# Mutations in an antibody Fv modelled against a Kyrpidia spormannii protein

The target is a polymerase nucleotidyl transferase domain-containing protein from Kyrpidia spormannii.

Target sequence: MAMNSLERLKFFGPRHRTYVCLVLERVQKYYADRLLAFAIYGSYARRENRMNSDLDLLIVLREASIRRERIEEFITEVEMFCESEAQELYEQDGVLCDLSPMLLVEEEALQFQPIYSQI

Starting Fv, with VH and VL each numbered sequentially: VH: DVKLVESGGGLVKLGGSLKLSCAASGFTFSDNLMSWVRQTPEKRLELVATINPDGSLIYHPDTMKGRFTISRDNAKNTLYLQMSSLKSEDTALYYCARLKNDDGASKHYWGQGTTLTVSS VL: DVVMTQTPLSLPVSLGDPASISCRSSQSLVHKKRPTQLHWYLQKPGQSPKLLIYKVSNRASGVPDKFSGSGSGTDFTLKISRVEAEDQGVYFCSQSLRQPYTFGGGTKLEIK

The two are predicted to dock like this:
Amino acid sequence: MAMNSLERLKFFGPRHRTYVCLVLERVQKYYADRLLAFAIYGSYARRENRMNSDLDLLIVLREASIRRERIEEFITEVEMFCESEAQELYEQDGVLCDLSPMLLVEEEALQFQPIYSQI
Amino acid sequence: DVKLVESGGGLVKLGGSLKLSCAASGFTFSDNLMSWVRQTPEKRLELVATINPDGSLIYHPDTMKGRFTISRDNAKNTLYLQMSSLKSEDTALYYCARLKNDDGASKHYWGQGTTLTVSS
Amino acid sequence: DVVMTQTPLSLPVSLGDPASISCRSSQSLVHKKRPTQLHWYLQKPGQSPKLLIYKVSNRASGVPDKFSGSGSGTDFTLKISRVEAEDQGVYFCSQSLRQPYTFGGGTKLEIK
């Protein structure tokens, strides 16, 4: 989903919405030209998310390293970049919003089309 | 010193309504997530509702939805629980509590409780 | 919801003996970034619950060192090295990692 589709998601307060917005913006800015597709899926996309549901993110890249390095890059450059907001959300509102990225290159994404149908 | 003082409990008939209040002092009430927790006659503890600092987020467990409404008045340092359509299973001691997760030592505070008895 | 299961439900203990109370959660309370939010309360007769141990093993202010907490994952234990009359009451474990916050069923400790 694009940033403009945030109104269609279910949030537990304004800090939750702000945190998710920050994460989405950081993904777009950090991956930049590498980013071929980017979507929220899972319980958030179905409006079935709870206060402790993971935020499932599909991130499709032109080129990427091996899978372990992709995850380490996401943690360092996206997750930790947004960590102070995640901690404030947790401490003030009791919302535990863990990030769950699926990081694919283009050819991998074409092989797993059923995942896209949930978005 | 932190104080949480509940009031408004009493005897109510099935299907009735009652509003509980909790007066808070000794901490910055408006900065804190607050909860109602009840203790049944069997001594079981159950979360009833939680409200975030500015009141923009209210959580009720599935078992409580539709009948109970938590609210707060930060200007008066007061937490409320509006209860309606009361059932015999709602008979309990109702606590006002601060159960917020902090970085440091957890600072959990409970009031003395106010008793609700639902009679047939 | 995270279900908290305490054993035993009743714990008669001779004065001066040790006591041990078990708490099991239905989901792991380990989190990659948040502390394990597993707590113990003591409710003495006629009183509200009072925090005894927070975050698995930390004693709350004023709690004697005869009380200790341990555990990880889904299995947690509260130990009392020497039980005295003032330790009687109902002990509860609770978790505040994931909403809704949930509580164990309680363990009534009595001097026999």
């Amino acid at each position: 989903m694009a940033m403009n589709s945030l109104e269609r998601l279910k949030f537990f307060g304004p800090r939750h919405r702000t945190y998710v917005c920050l994460v989405l913006e950081r993904v777009q800015k950090y991956y930049a030209d590498r980013l071929l597709a980017f979507a929220i899926y899972g319980s958030y996309a179905r409006r079935e998310n709870r206060m402790n549901s993971d935020l499932d993110l599909l991130i499709v890249l032109r080129e990427a390293s091996i899978r372990r390095e992709r995850i380490e890059e996401f943690i360092t450059e996206v997750e930790m970049f947004c960590e102070s907001e995640a901690q404030e959300l947790y401490e003030q509102d009791g919302v535990l919003c863990d990030l769950s990225p699926m990081l694919l290159v283009e050819e991998e994404a074409l092989q797993f089309q059923p995942i896209y149908s949930q978005i | 010193d932190v104080k949480l003082v509940e009031s408004g409990g009493g005897l109510v008939k099935l299907g009735g309504s009652l509003k509980l209040s909790c007066a808070a002092s000794g901490f910055t009430f408006s900065d804190n997530l607050m909860s109602w927790v009840r203790q049944t006659p069997e001594k079981r503890l159950e979360l009833v509702a939680t409200i975030n600092p500015d009141g923009s987020l209210i959580y009720h467990p599935d078992t409580m939805k539709g009948r109970f409404t938590i609210s707060r008045d930060n200007a008066k340092n007061t937490l409320y629980l509006q209860m309606s359509s009361l059932k015999s299973e709602d008979t309990a001691l109702y606590y006002c509590a601060r159960l917020k997760n902090d970085d440091g030592a957890s600072k959990h505070y409970w009031g003395q409780g106010t008793t609700l008895t639902v009679s047939s | 919801d995270v279900v908290m299961t305490q054993t035993p439900l009743s714990l008669p203990v001779s004065l001066g003996d040790p006591a041990s109370i078990s708490c099991r959660s239905s989901q792991s309370l380990v989190h990659k970034k948040r502390p394990t939010q597993l707590h113990w309360y003591l409710q003495k007769p006629g009183q509200s619950p009072k925090l005894l141990i927070y975050k698995v093993s930390n004693r709350a202010s004023g709690v004697p060192d005869k009380f200790s907490g341990s555990g990880s994952g889904t299995d947690f234990t509260l130990k009392i090295s020497r039980v005295e009359a003032e330790d009687q009451g109902v002990y509860f474990c609770s978790q505040s990692l994931r909403q809704p916050y949930t509580f164990g069923g309680g363990t009534k400790l009595e001097i026999k």

All structures and binding outcomes here are computed predictions, and none comes from an experiment.

## CDR-H2 and neighbouring loops

Combining VH Y59S (CDR-H2), VH D102G (CDR-H3) and VL R98K (CDR-L3) leaves predicted binding about the same. The serine still rests against target M51, while the glycine, like the aspartate, only grazes target E91. The lysine loosens the contact with target L96, but VL Q99 gains a hydrogen bond to the backbone of target G94. The starting design remains the template, the best design so far, which is replaced only when a variant improves on it.

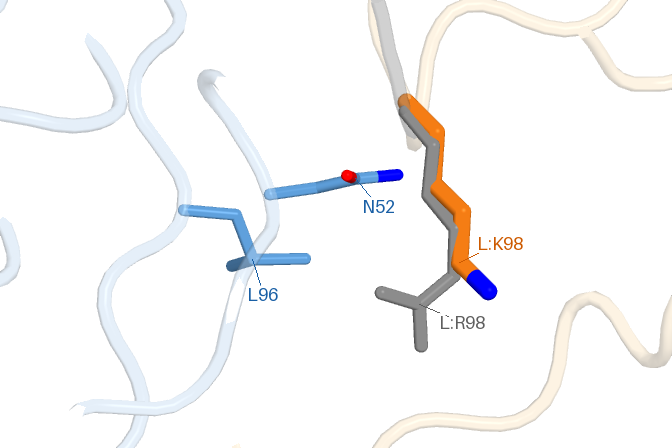
VL R98K beside target N52 and L96, with the old side chain gray, the new one orange and target residues blue. In every panel, a dashed line is a polar contact in that particular model; only those that persist from model to model count as bonds in the text.

VH N52W, in CDR-H2, has no appreciable effect on predicted affinity. The asparagine hydrogen-bonds to target D93. The tryptophan bonds instead to the backbone of target F12 and spreads across target F12, G13, M51, D93 and V95. This wider contact may simply offset what is lost, including the bond from VH D103 to target Q87.

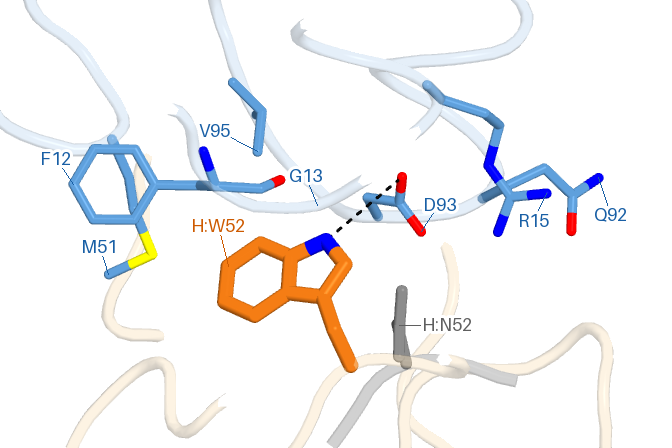
VH N52W among target F12, G13, R15, M51, Q92, D93 and V95.

## CDR-L1 and CDR-H3

With VH Y59V, VH K100Q (CDR-H3) and VL H31Y (CDR-L1), the modelled interface deteriorates sharply. No reliable binding arrangement emerges, so the new contacts are unknown. In the template, VH Y59 meets target M51, VH K100 brushes target E91 and Q92, and VL H31 lies against target L96 and hydrogen-bonds to target D98. A larger ring may disrupt that bond, although the histidine is not tested alone.

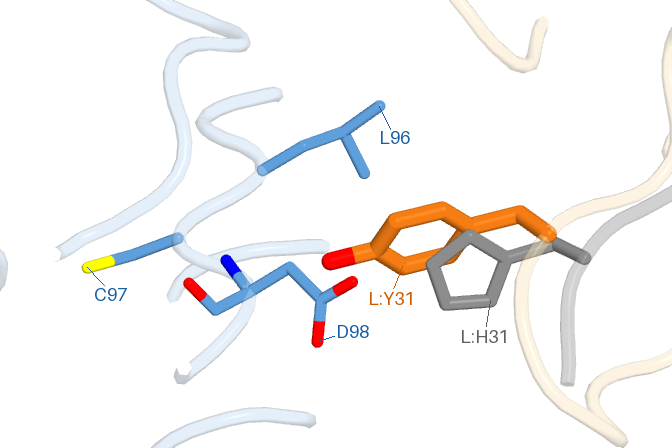
VL H31Y near target L96, C97 and D98.

The variant carrying VH D102G, VH D103N and VL K33L has weaker predicted binding. In CDR-L1, the leucine touches target E79 and E83 but cannot reproduce the lysine's salt bridges to them. In CDR-H3, the asparagine removes a negative charge near target E91 but loses the hydrogen bond to target Q87, and the glycine stays peripheral. Putting a hydrophobic group against an acidic patch is a plausible cause, though the mutations cannot be separated.

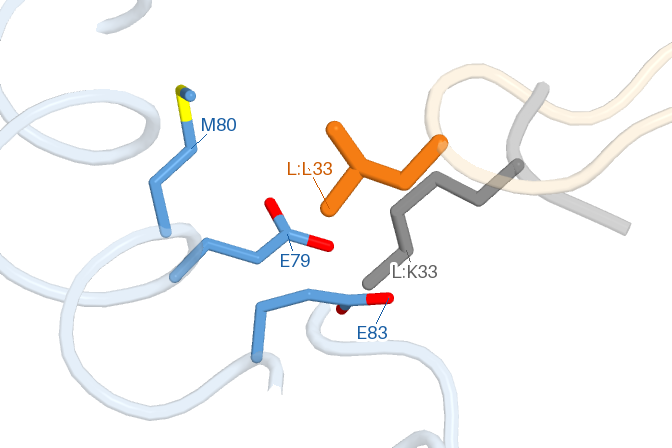
VL K33L next to target E79, M80 and E83.

Under VH N101Y (CDR-H3), VL K32R (CDR-L1) and VL R98H, predicted affinity falls. The arginine preserves the salt bridge to target E79. The tyrosine, however, gives up the asparagine's hydrogen bond and packing with target Y90, and both VL L97 and the new histidine lose touch with target L96. Uncompensated losses at these large target side chains may explain the decline.

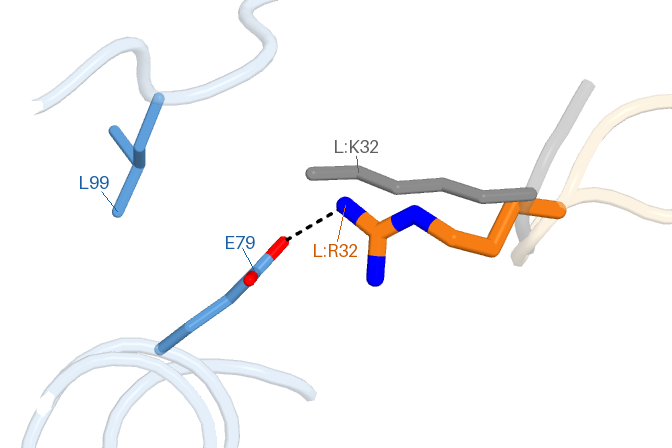
VL K32R with target E79 and L99.

## Around CDR-H2 and CDR-L3

VH L57M, in CDR-H2, makes the modelled interaction stronger. Methionine lies against target F12, M51 and D93, just as leucine does, and VH P53 gains contact with target Q92. The longer, unbranched side chain may settle more easily into this partly hydrophobic surface, although the similar contacts leave the reason uncertain. This variant becomes the template.

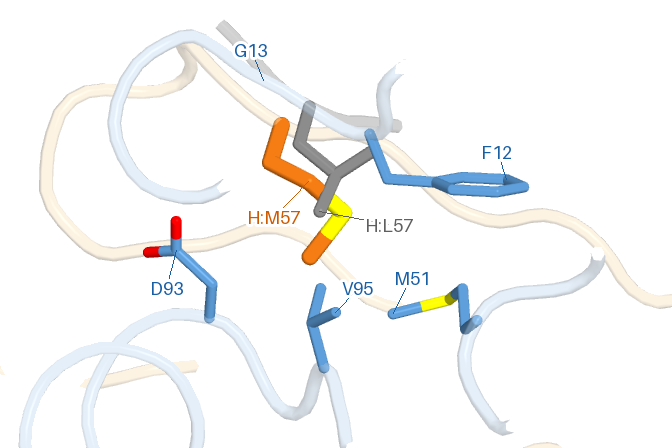
VH L57M beside target F12, G13, M51, D93 and V95.

At the adjacent position, VH I58T leaves the modelled interface about as good as before. Neither side chain makes a persistent contact with the target, which probably explains the tolerance. Elsewhere, the VH D103 backbone gains a hydrogen bond to target E91, and VH P53 slips away from target Q92.

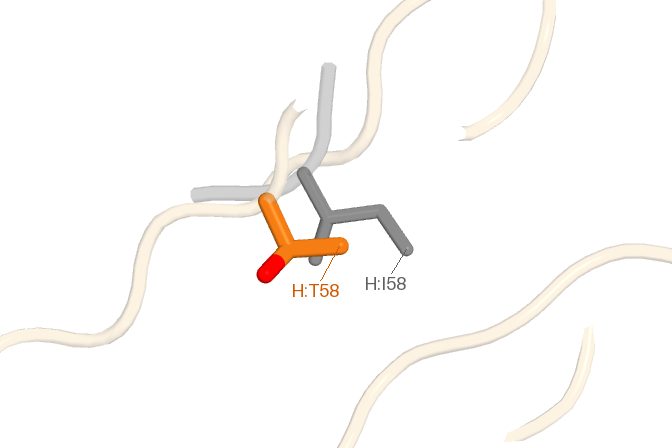
VH I58T, with no target residue close enough to be drawn.

Together, VH N52R, VH Y59F and VL L97F (CDR-L3) have a strongly negative predicted effect. The variant cannot be placed on the target with confidence. The original residues supply the hydrogen bond to target D93 and packing on target M51 and L96, respectively. Arginine could in principle pair with the aspartate, but its length, or the added bulk at VL position 97, may not fit.

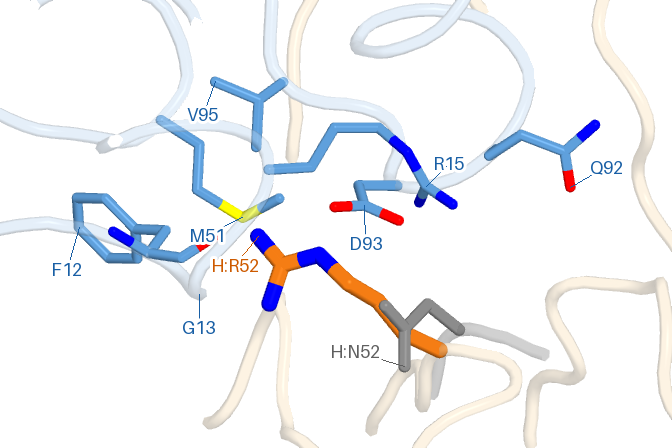
VH N52R, laid onto the template's pose, near target F12, G13, R15, M51, Q92, D93 and V95.

When VH N52R is instead joined by VL S96T and VL R98S, both in CDR-L3, predicted binding is much weaker. Again the position of the Fv is unresolved. In the template, VL S96 hydrogen-bonds through its backbone to target Y90, and VL R98 leans on target N52 and L96. The recurrence casts suspicion on VH N52R, but both variants containing it also alter CDR-L3.

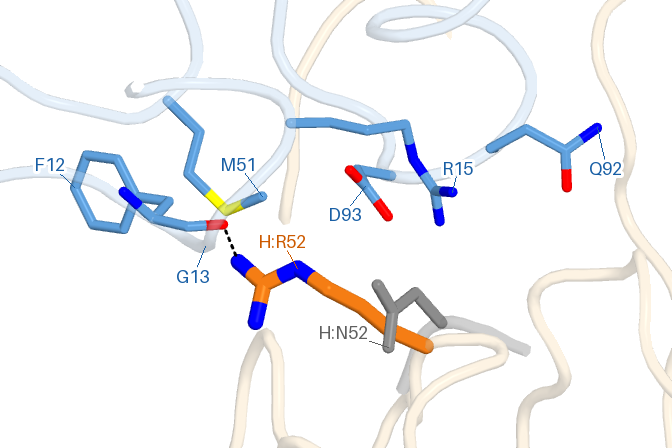
VH N52R near target F12, G13, R15, M51, Q92 and D93.

The CDR-H1 mutation VH L33S leaves predicted affinity essentially unchanged. Leucine sits against target D93, whereas the small serine only skims target E91 and Q92. A hydrophobic contact with a charged side chain seems to contribute little here.

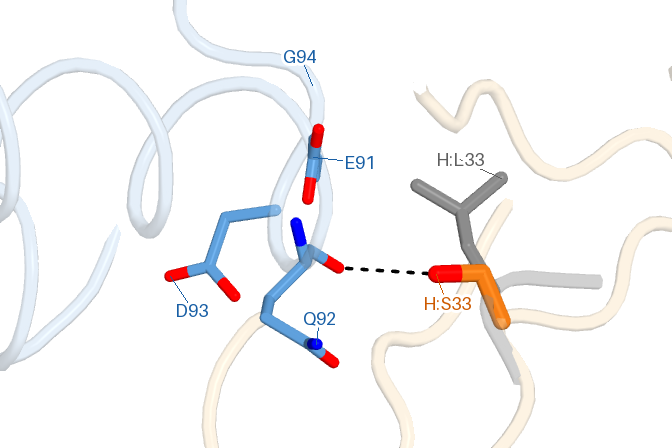
VH L33S beside target E91, Q92, D93 and G94.

With VH S56R in CDR-H2, the modelled interaction gets weaker. Both residues touch target P14, and the arginine finds no acidic partner. A long, charged side chain may be costly beside proline, but the unchanged contacts do not establish a cause.

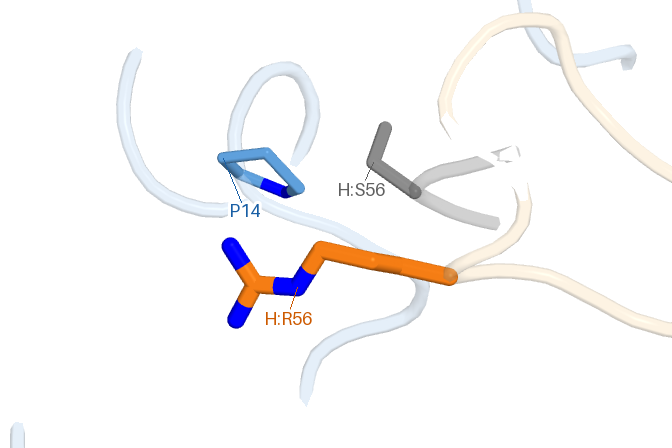
VH S56R against target P14.

The predicted effect of VH P53T, also in CDR-H2, is negative. Threonine replaces packing on target Q92 with a hydrogen bond. VH D54 gains a salt bridge to target R15, and VH Y59 bonds to the backbone of target D93. However, VH M57 leaves target M51, and VH D103 loses its bond to target Q87. Proline may hold the loop in a shape that matters more than the added polar contacts.

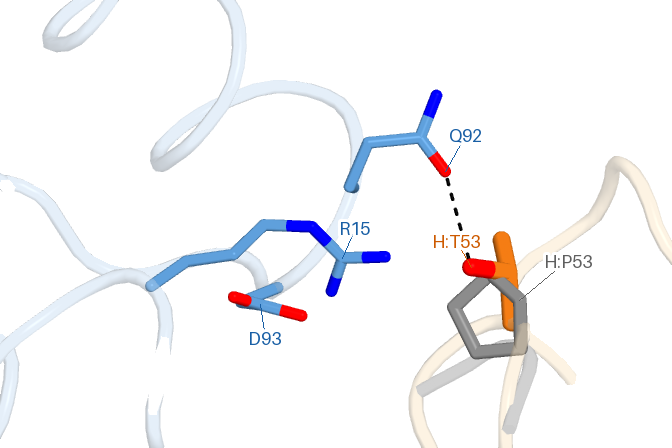
VH P53T with target R15, Q92 and D93.

Predicted affinity falls steeply with VH Y59K, VL L97Y and VL R98H, and the modelling settles on no trustworthy complex. The replaced residues cover target M51, L96 and N52. Charge beside the methionine or crowding at the leucine could be responsible. Both variants with an aromatic residue at VL position 97 fare badly, though each carries other mutations.

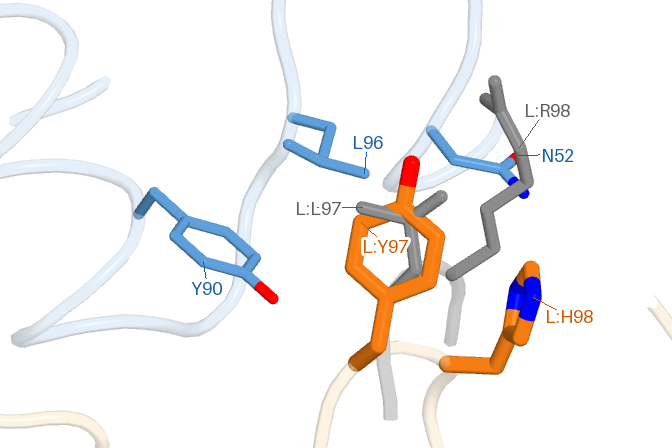
VL L97Y and VL R98H near target N52, Y90 and L96.

The modelled interface deteriorates on combining VH N52L, VH D102S and VL R34Y (CDR-L1). Leucine touches target D93 without hydrogen-bonding to it, and serine remains marginal at target E91. Tyrosine keeps contact with target Y90 and reaches target L96, but forfeits the arginine's salt bridge to target E83 and its packing on target Q87. VH M57 also loses target M51. Either missing polar interaction could contribute.

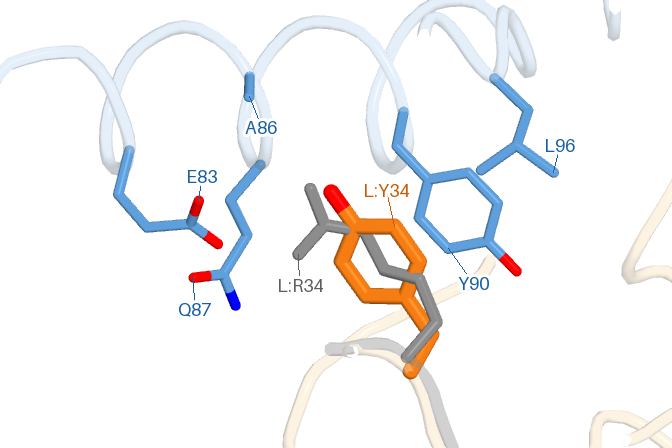
VL R34Y among target E83, A86, Q87, Y90 and L96.

VH N52I alone gives weaker predicted binding. Like leucine, isoleucine touches target D93 but offers no side-chain hydrogen bond. VH M57 withdraws from target M51 and D93, and a new bond from VH K100 to target Q92 does not compensate. Since tryptophan is tolerated, this position seems to need a well-placed hydrogen-bond donor more than a small side chain.

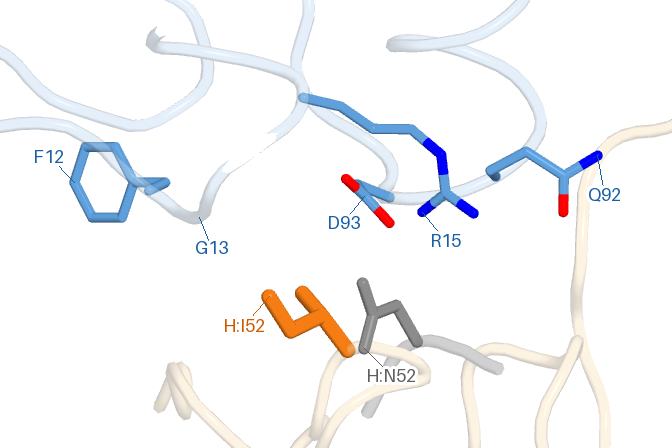
VH N52I beside target F12, G13, R15, Q92 and D93.

## CDR-H3

With VH K100E, VH N101K and VH S106L, predicted affinity rises. The glutamate makes no lasting target contact, and the lysine at position 101 brushes target E91 and Q92, giving up the asparagine's bond to target Y90. The leucine now packs against that tyrosine, which the serine does not reach. VH D103 loses its bond to target Q87 but no longer sits close to the like charge of target E91, while VL R34 gains a bond to the backbone of target A86. Hydrophobic cover for the ring and reduced repulsion may both help, but no mutation is isolated. All three enter the template.

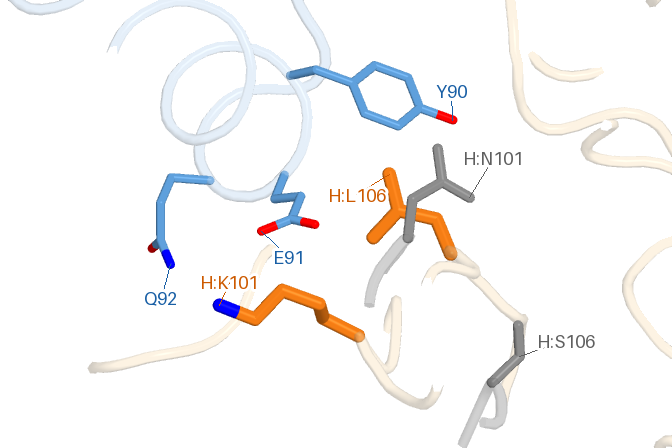
VH N101K and VH S106L near target Y90, E91 and Q92, with the previous binder laid onto the new pose.

VH K107V makes the modelled interaction far weaker. The lysine has no sustained contact with the target, yet the variant yields no dependable binding geometry. Direct contacts do not explain this result. A branched, hydrophobic residue might alter the shape of CDR-H3.

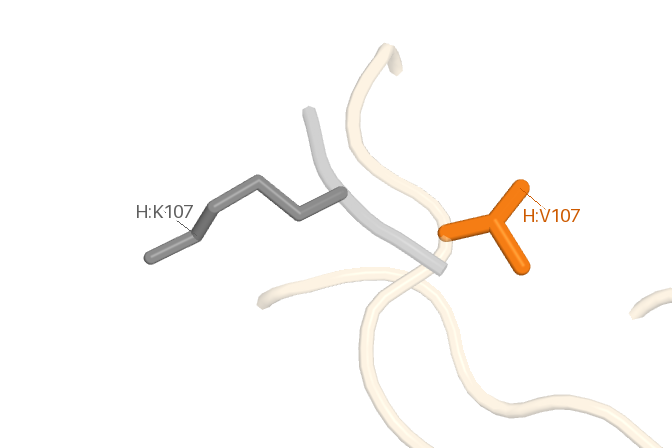
VH K107V, laid onto the template's pose, with no target residue close enough to be drawn.

## The interface as a whole

The best design carries VH L57M, K100E, N101K and S106L, with VL unchanged. Its predicted binding is much stronger than that of the starting Fv, and its modelled interface is moderately confident.

Final Fv: VH: DVKLVESGGGLVKLGGSLKLSCAASGFTFSDNLMSWVRQTPEKRLELVATINPDGSMIYHPDTMKGRFTISRDNAKNTLYLQMSSLKSEDTALYYCARLEKDDGALKHYWGQGTTLTVSS VL: DVVMTQTPLSLPVSLGDPASISCRSSQSLVHKKRPTQLHWYLQKPGQSPKLLIYKVSNRASGVPDKFSGSGSGTDFTLKISRVEAEDQGVYFCSQSLRQPYTFGGGTKLEIK

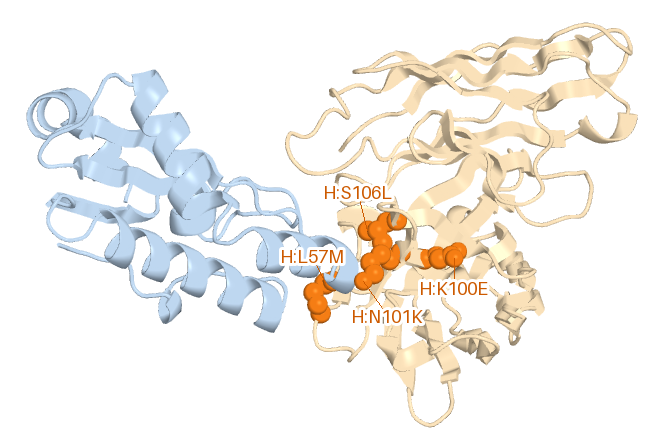
The final complex, with the target pale blue, the Fv pale orange and side chains that differ from the start as orange spheres.

The predictions favor positive side chains at VL K32, K33 and R34, facing target E79 and E83, and a hydrogen-bonding VL H31 at target D98. They favor hydrophobic packing by VH L106 on target Y90 and by VL L97 on target L96, with VL R98 alongside. Support for these choices comes from contacts and combined mutations.

Single mutations give firmer guidance in CDR-H2. The predictions favor a flexible methionine at VH position 57 against target F12, G13 and M51, proline at 53, serine over arginine at 56, and asparagine or tryptophan at 52 beside target D93. VH L33 and I58 tolerate smaller polar replacements.

The changes to avoid, according to the predictions, are VH N52I, P53T, S56R and especially K107V, despite that lysine's lack of steady target contact. With less certainty, they also argue against leucine or arginine at VH position 52, aromatic rings at VL position 97, and loss of positive charge in CDR-L1.